Researcher: A tyrosine stands out at this site on a Hyphomicrobiales flavin reductase family protein, close to a phenylalanine and a pair of arginines. The binder is a nanobody, numbered sequentially along its chain.

Target: MSHNDIPRDDHRLTAAPVPAASSVTASTYRSAMAQVAAPVHIITTLCGDGRYGMTATAVCSVTDTPPRLLVCINRSSQSYERFLESRILAVNTVAANQQELAATFAGAGGVKDMTERFGQGRWDALETGAPILADAIASFDCRLVDSTRQSSHDVLFCEVIALKTTANVPPLLYFDRRFTSLTS

Starting binder: QVQLVETGGGLVQAGGSLRLSCAASGSTSSIFLMGWFRQAPGKEREFVATILLSDDNTYYADSVKGRFTISRDNGKNMVYLQMHSLKPEDTAIYYCAAIAAGFDSSGDDFDYWGQGTQVTVSS

Co-folded model of the target and the binder:
Amino acid sequence: MSHNDIPRDDHRLTAAPVPAASSVTASTYRSAMAQVAAPVHIITTLCGDGRYGMTATAVCSVTDTPPRLLVCINRSSQSYERFLESRILAVNTVAANQQELAATFAGAGGVKDMTERFGQGRWDALETGAPILADAIASFDCRLVDSTRQSSHDVLFCEVIALKTTANVPPLLYFDRRFTSLTS
Amino acid sequence: QVQLVETGGGLVQAGGSLRLSCAASGSTSSIFLMGWFRQAPGKEREFVATILLSDDNTYYADSVKGRFTISRDNGKNMVYLQMHSLKPEDTAIYYCAAIAAGFDSSGDDFDYWGQGTQVTVSS
Repeated sequence: MSHNDIPRDDHRLTAAPVPAASSVTASTYRSAMAQVAAPVHIITTLCGDGRYGMTATAVCSVTDTPPRLLVCINRSSQSYERFLESRILAVNTVAANQQELAATFAGAGGVKDMTERFGQGRWDALETGAPILADAIASFDCRLVDSTRQSSHDVLFCEVIALKTTANVPPLLYFDRRFTSLTS
Repeated sequence: QVQLVETGGGLVQAGGSLRLSCAASGSTSSIFLMGWFRQAPGKEREFVATILLSDDNTYYADSVKGRFTISRDNGKNMVYLQMHSLKPEDTAIYYCAAIAAGFDSSGDDFDYWGQGTQVTVSS
């Protein structure tokens, strides 16, 4: 007899009730994640003759043998298909004094046009042609080597083939739903 | 859920002024950015102004710079658009909009929209 209990309770506890498996909501999850301070990045690519980019915090180092990172991209982003088509990207870790540029690539000026977005800031290239932000904390120039779908997002695994760093520049952070920085 | 309600629209003569208000209610603590867009008959919706709620930095379309000012109440979920030197080409439905929930890489699209308020500028 499967589940003699009428409620779909998967656990029977002798001392305390089992927490509901569905008590975590998108809202409570986002609130909790807002307390996890994260570096701010601008993720960029070159696809055909166009440059594309967006601000993101979902970047993580995977391994250094070979150097590999991951980026999570929402499949509803206007640039999503361009990253998959080009199979290249750069992760530009933003400096505290570049907050306005990060805000622009997050939609702050209402600017969706990529020519206009990239008209702000100064952009170079390393190996792949993906735009490299001048004076960023670090820029990682990458090839897409694998991806996996996780509901609303794809996780893109990227091999770092070139990089650039800027010494002694404080990072831009996102914490408590705010841009902030380290003081040192 | 965030709900946005615009007020303050109306009819005004060219050269005149109006102040639009947007009240945000619901789960408003997650709002990162609020602003105003407008749509004239037969045209696409276009950007007017935004304000970052963390530091009150403001951004304007070139067509309204110097004439419009976006602001908000200290500690409240009210955002204002003060419009001066209005022109017939400012005639449109004005929409309040908001981005919530950080940078999950879809953050360059506004998540919440009001129903709009009509502004009509007569010559």

Modeller: That tyrosine is the target's Y174. All structures and outcomes here are model predictions, untested by experiment.

Researcher: What does F to H at position 103, in the binder's CDR3, do?

Modeller: It gives a poorer predicted binder. F103 rests against the target's T55, A56, T57, A106, Y174 and F179, and the variant cannot be placed reliably. This largely nonpolar patch probably disfavors the smaller, more polar ring. F103 stays.

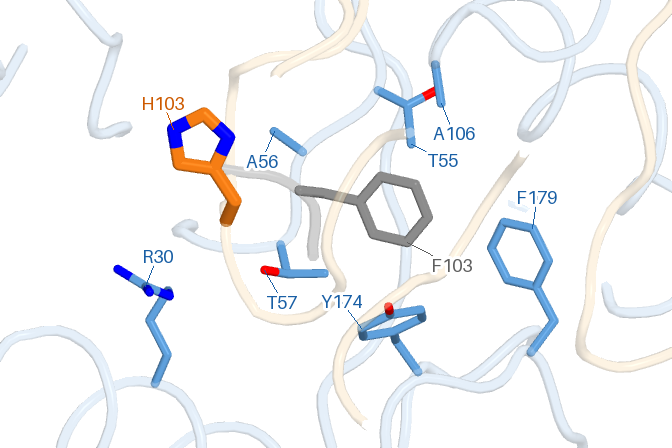
F to H at position 103, overlaid on the earlier pose (old side chain gray, new orange), with target T57, Y174 and F179 in blue. Each close-up shows one of several predicted models, with close polar atoms joined by dashes; the text follows the consensus of the predictions, so the two can differ.

Researcher: And D to N at position 108, also in CDR3?

Modeller: Predicted affinity falls. D108 hydrogen-bonds to target Q78 and forms a salt bridge with R117. The variant's pose is uncertain, but a neutral amide cannot make that salt bridge, which may explain the loss. D108 remains.

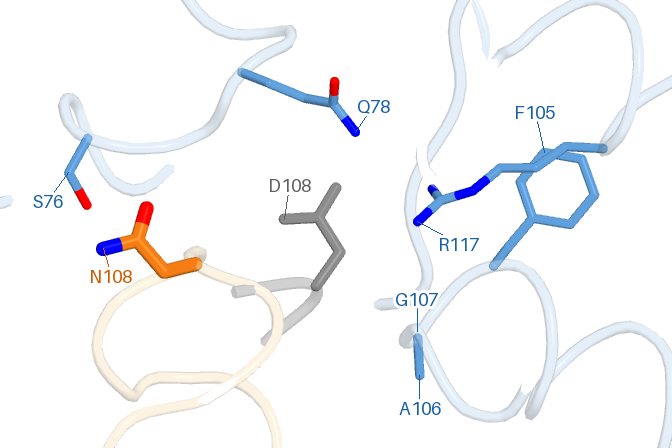
D to N at position 108, overlaid on the earlier pose, with target Q78 and R117.

Researcher: What about Y to L at position 59 with G to D at position 102?

Modeller: The pair underperforms in silico and is dropped. Y59, in CDR2, hydrogen-bonds to target E100 and lies against A108 and G109, while G102, in CDR3, grazes target Y174. With no dependable pose, either the missing hydroxyl or a charge beside an aromatic surface could be responsible.

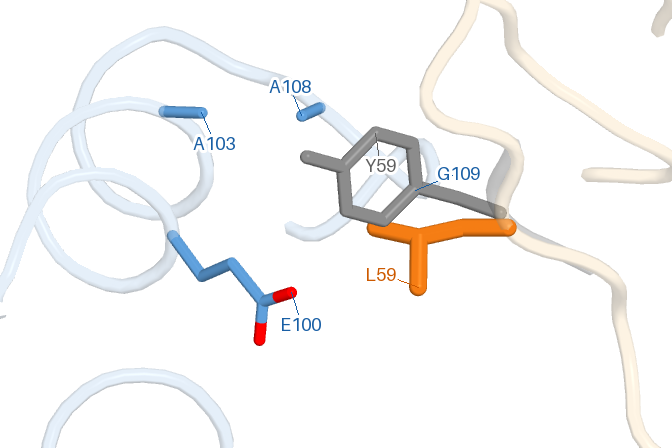
Y to L at position 59, with target E100, A108 and G109.

Researcher: Suppose the only substitution is G to F at position 102.

Modeller: The modelled interaction gets stronger, so F102 is carried forward. The ring only brushes target T57 and Y174, and binder S30 loses contact with target R177, so the contacts don't explain the gain.

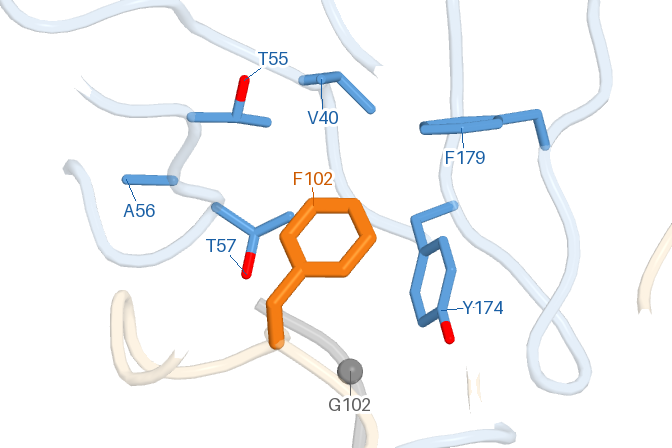
G to F at position 102, with target T57, Y174 and F179.

Researcher: One trial combines S to D at position 29, S to G at position 106 and D to H at position 111. How does it fare?

Modeller: It outperforms the best design so far in silico, and all three are kept. In CDR1, D29 retains serine's backbone hydrogen bond to target R177 and adds salt bridges with R30 and R177. In CDR3, G106 makes only faint contact, like the serine before it, while H111 hydrogen-bonds to target S76, where aspartate had no steady partner. An acid between arginines is plausible chemistry, but the credit can't be divided.

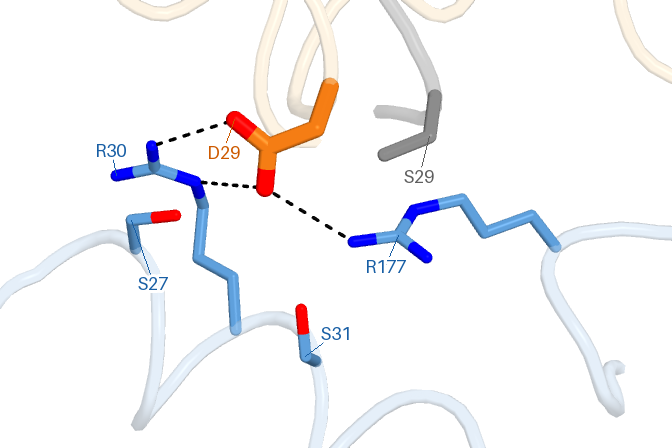
S to D at position 29, with target R30 and R177.

Researcher: What follows from D to E at position 109, in CDR3?

Modeller: Predicted affinity is about unchanged, so D109 stays. Both acids form a salt bridge with target K112, and glutamate's added hydrogen bond to the Q78 backbone brings no evident benefit.

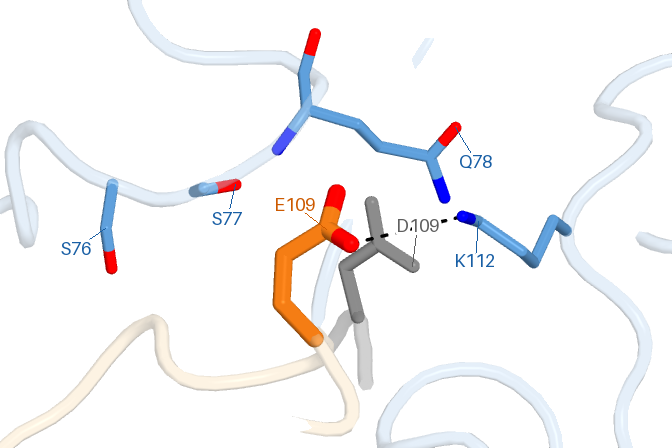
D to E at position 109, with target Q78 and K112.

Researcher: And D to Y at position 55 with D to K at position 109?

Modeller: The predicted effect is strongly negative, and neither is kept. In CDR2, position 55 trades a hydrogen bond to target Q99 for contact with R178. K109 reaches the target's S76 backbone but loses the K112 salt bridge. Putting like charges together probably hurts, though the tyrosine may contribute.

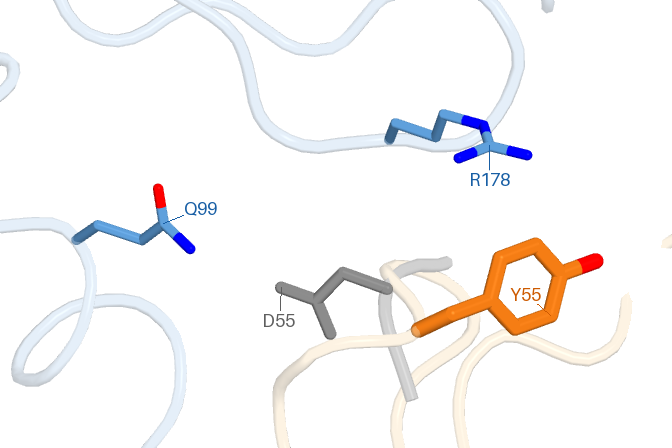
D to Y at position 55, with target Q99 and R178.

Researcher: Within CDR1, what about D to Y at position 29 and F to L at position 32?

Modeller: That is a much poorer predicted binder, so both are discarded. Y29 lies against target S31 and R177, without aspartate's salt bridges or backbone hydrogen bond. Position 32 keeps target F179 and swaps A106 for Y174. The lost charge pairing is a likely cause, although this trial can't isolate it.

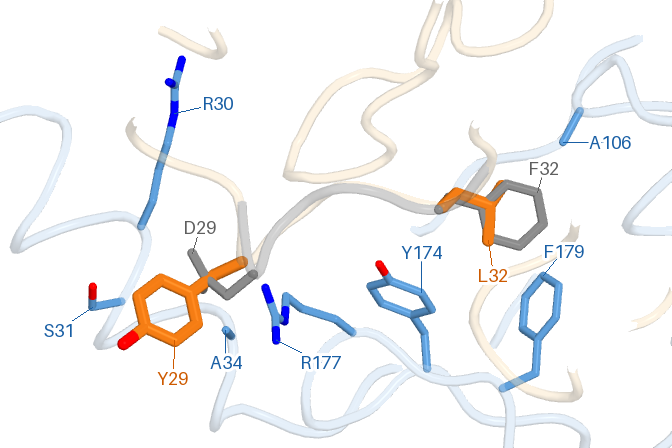
D to Y at position 29 and F to L at position 32, with the old binder overlaid on the new pose, near target R30, Y174 and R177.

Researcher: What happens with D to L at position 104, in CDR3?

Modeller: Predicted affinity rises, and L104 is adopted. Aspartate sat against target H153, hydrogen-bonding through its backbone. Leucine instead meets target T57, Y174 and F179 and pairs its backbone with T57's. Binder F103 occupied that patch at the start, so the loop appears to have shifted, with leucine supplying the nonpolar surface.

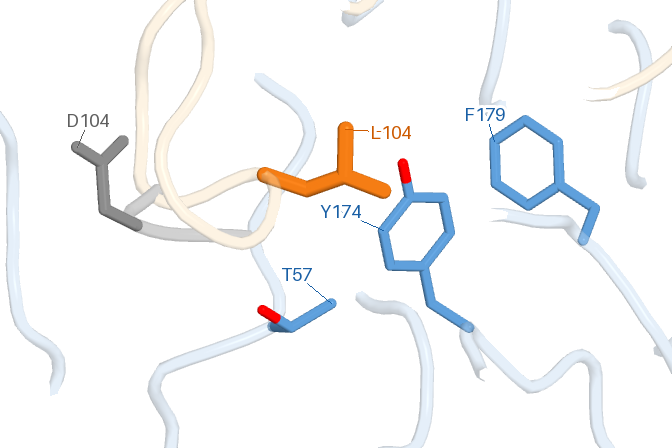
D to L at position 104, with the old binder overlaid on the new pose, near target T57, Y174 and F179.

Researcher: And S to N at position 54, in CDR2?

Modeller: The predicted effect is positive, so N54 joins the design. Serine simply touched target R178. Asparagine lies against R177 and hydrogen-bonds to its backbone, while its own backbone bonds to R178. These bonds seem to outweigh the one binder D55 loses to target Q99.

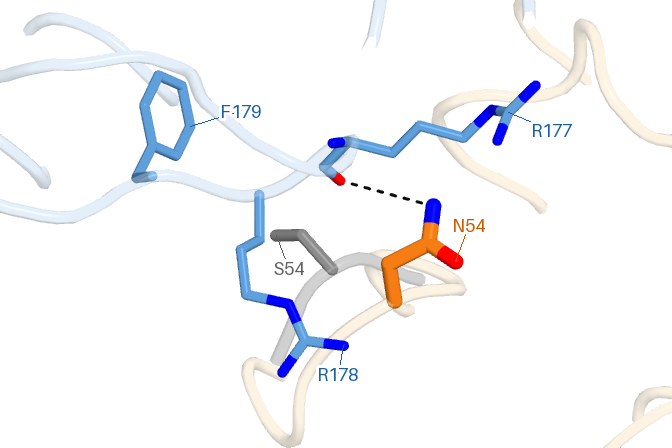
S to N at position 54, with target R177 and R178.

Researcher: Next door, what does D to R at position 55 do?

Modeller: The modelled interaction gets much weaker, and D55 stays. Aspartate only skims target R178 and F179, whereas arginine hydrogen-bonds to T180 and the F179 backbone. However, binder N54 loses its bond to target R178, and CDR3 contacts rearrange. Bulk or positive charge near the target's arginines may cost more than the new bonds return.

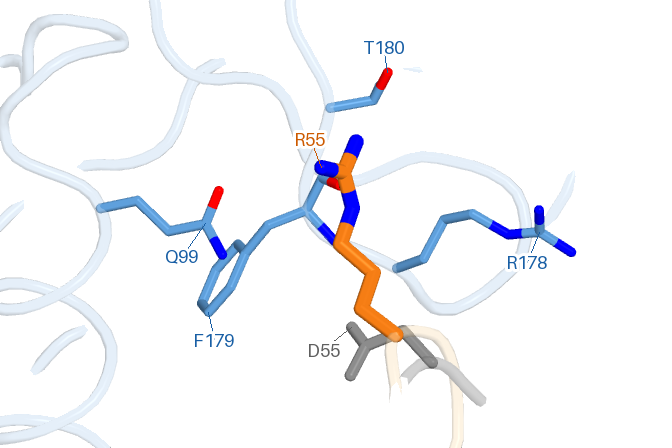
D to R at position 55, with target R178, F179 and T180.

Researcher: How about F to Y at position 103?

Modeller: The predicted effect is neutral, so F103 is retained. It now sits against target M33, with its backbone bonded to T57. Tyrosine keeps M33 and adds contact with A38 and T57, but loses the backbone-to-backbone pairing, perhaps an even trade.

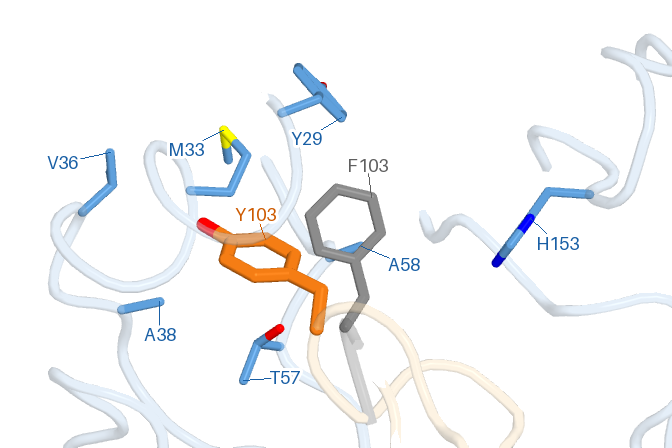
F to Y at position 103, with target M33, A38 and T57.

Researcher: And F to R at position 103 with G to L at position 107?

Modeller: Together they make a better predicted binder, and both are carried forward. R103 still lies along target M33 and hydrogen-bonds to the backbones of M33 and V36, while binder L104 takes over the bonding to target T57. L107 covers target N74 and S76, where glycine hardly reached A106. Either could drive the gain. Unlike the earlier histidine, this polar residue arrives with L104 already covering the aromatic patch.

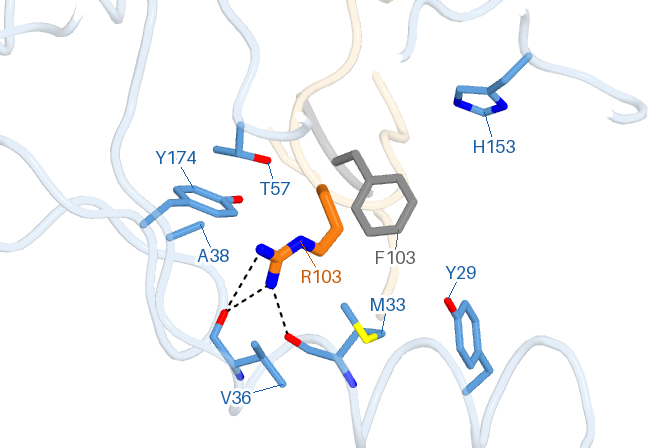
F to R at position 103, with target M33, V36 and T57.

Researcher: What about I to S at position 99 with D to S at position 108?

Modeller: Predicted affinity falls sharply, so neither is kept. I99, in CDR3, lightly touches target A106 and G107, and serine there has no steady contact. S108 hydrogen-bonds to target Q78 and R117 but cannot form the salt bridge. That echoes the asparagine result and suggests the charge matters, though losing isoleucine may also count.

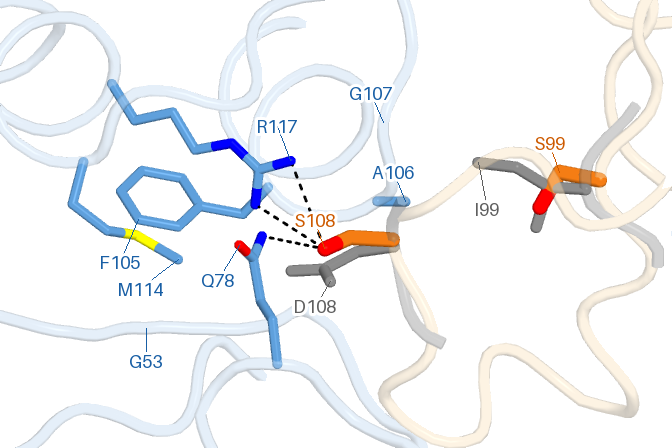
D to S at position 108 and I to S at position 99, with target Q78, A106, G107 and R117.

Researcher: What does F to L at position 32 do alone?

Modeller: The variant performs about equally in silico, and F32 stays. The ring contacts target A106, Y174 and F179, while leucine just grazes the first two, so this packing seems dispensable. That points toward position 29 in the earlier paired loss, although the surrounding design has changed.

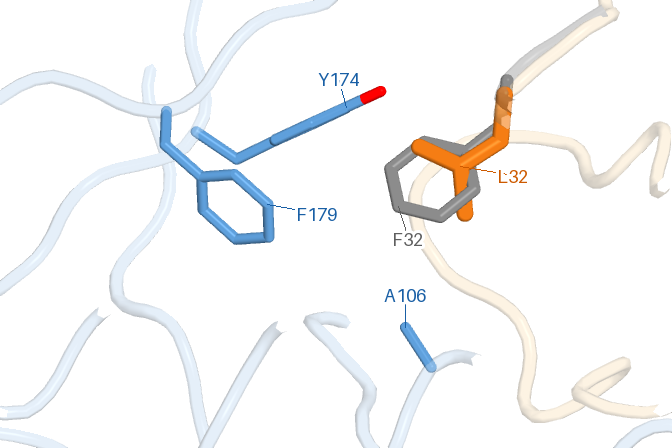
F to L at position 32, with target A106, Y174 and F179.

Researcher: And D to F at position 29?

Modeller: The modelled interaction weakens, so D29 remains. Phenylalanine keeps the backbone hydrogen bond to target R177 and lies against S27, R30 and R177, but the salt bridges disappear. As with tyrosine, a ring apparently cannot replace the charge.

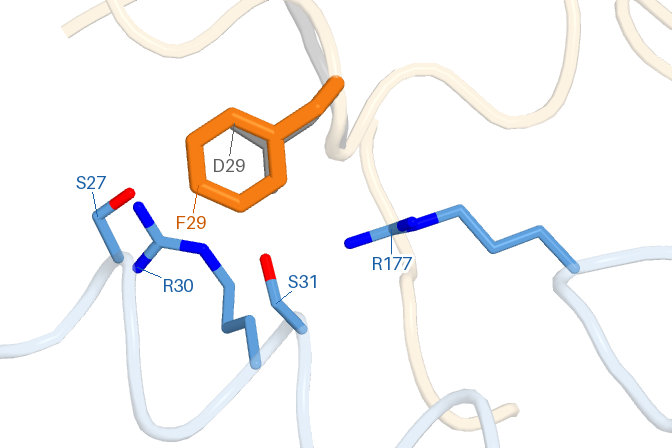
D to F at position 29, with target S27, R30 and R177.

Researcher: Which design comes out best overall?

Modeller: The one carrying D29, N54, F102, R103, L104, G106, L107 and H111. It is a far better predicted binder than the start, with a confidently modelled interface.

Final binder: QVQLVETGGGLVQAGGSLRLSCAASGSTDSIFLMGWFRQAPGKEREFVATILLNDDNTYYADSVKGRFTISRDNGKNMVYLQMHSLKPEDTAIYYCAAIAAFRLSGLDDFHYWGQGTQVTVSS

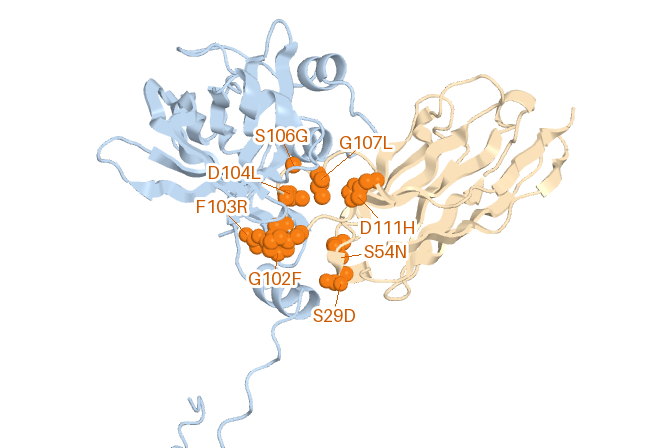
The final complex, with the target pale blue, the binder pale orange and side chains that differ from the start as orange spheres.

Researcher: So what does this target want from a binder?

Modeller: The predictions favor a nonpolar center surrounded by matched charges. Binder L104 covers target T55, A56, T57, Y174 and F179, while F102 ends up against target Y29, R30 and M33. Acids are favored at binder position 29, facing target R30 and R177, at 108, facing R117, and at 109, facing K112, where either acid serves.

Binder N54 supplies hydrogen bonds around target R177, and Y59 supplies one to E100. R103 and L107 are favored as a pair, while position 32 tolerates leucine. The predictions argue against removing those acids' charges, putting arginine at position 55, or leaving the aromatic patch to a polar side chain.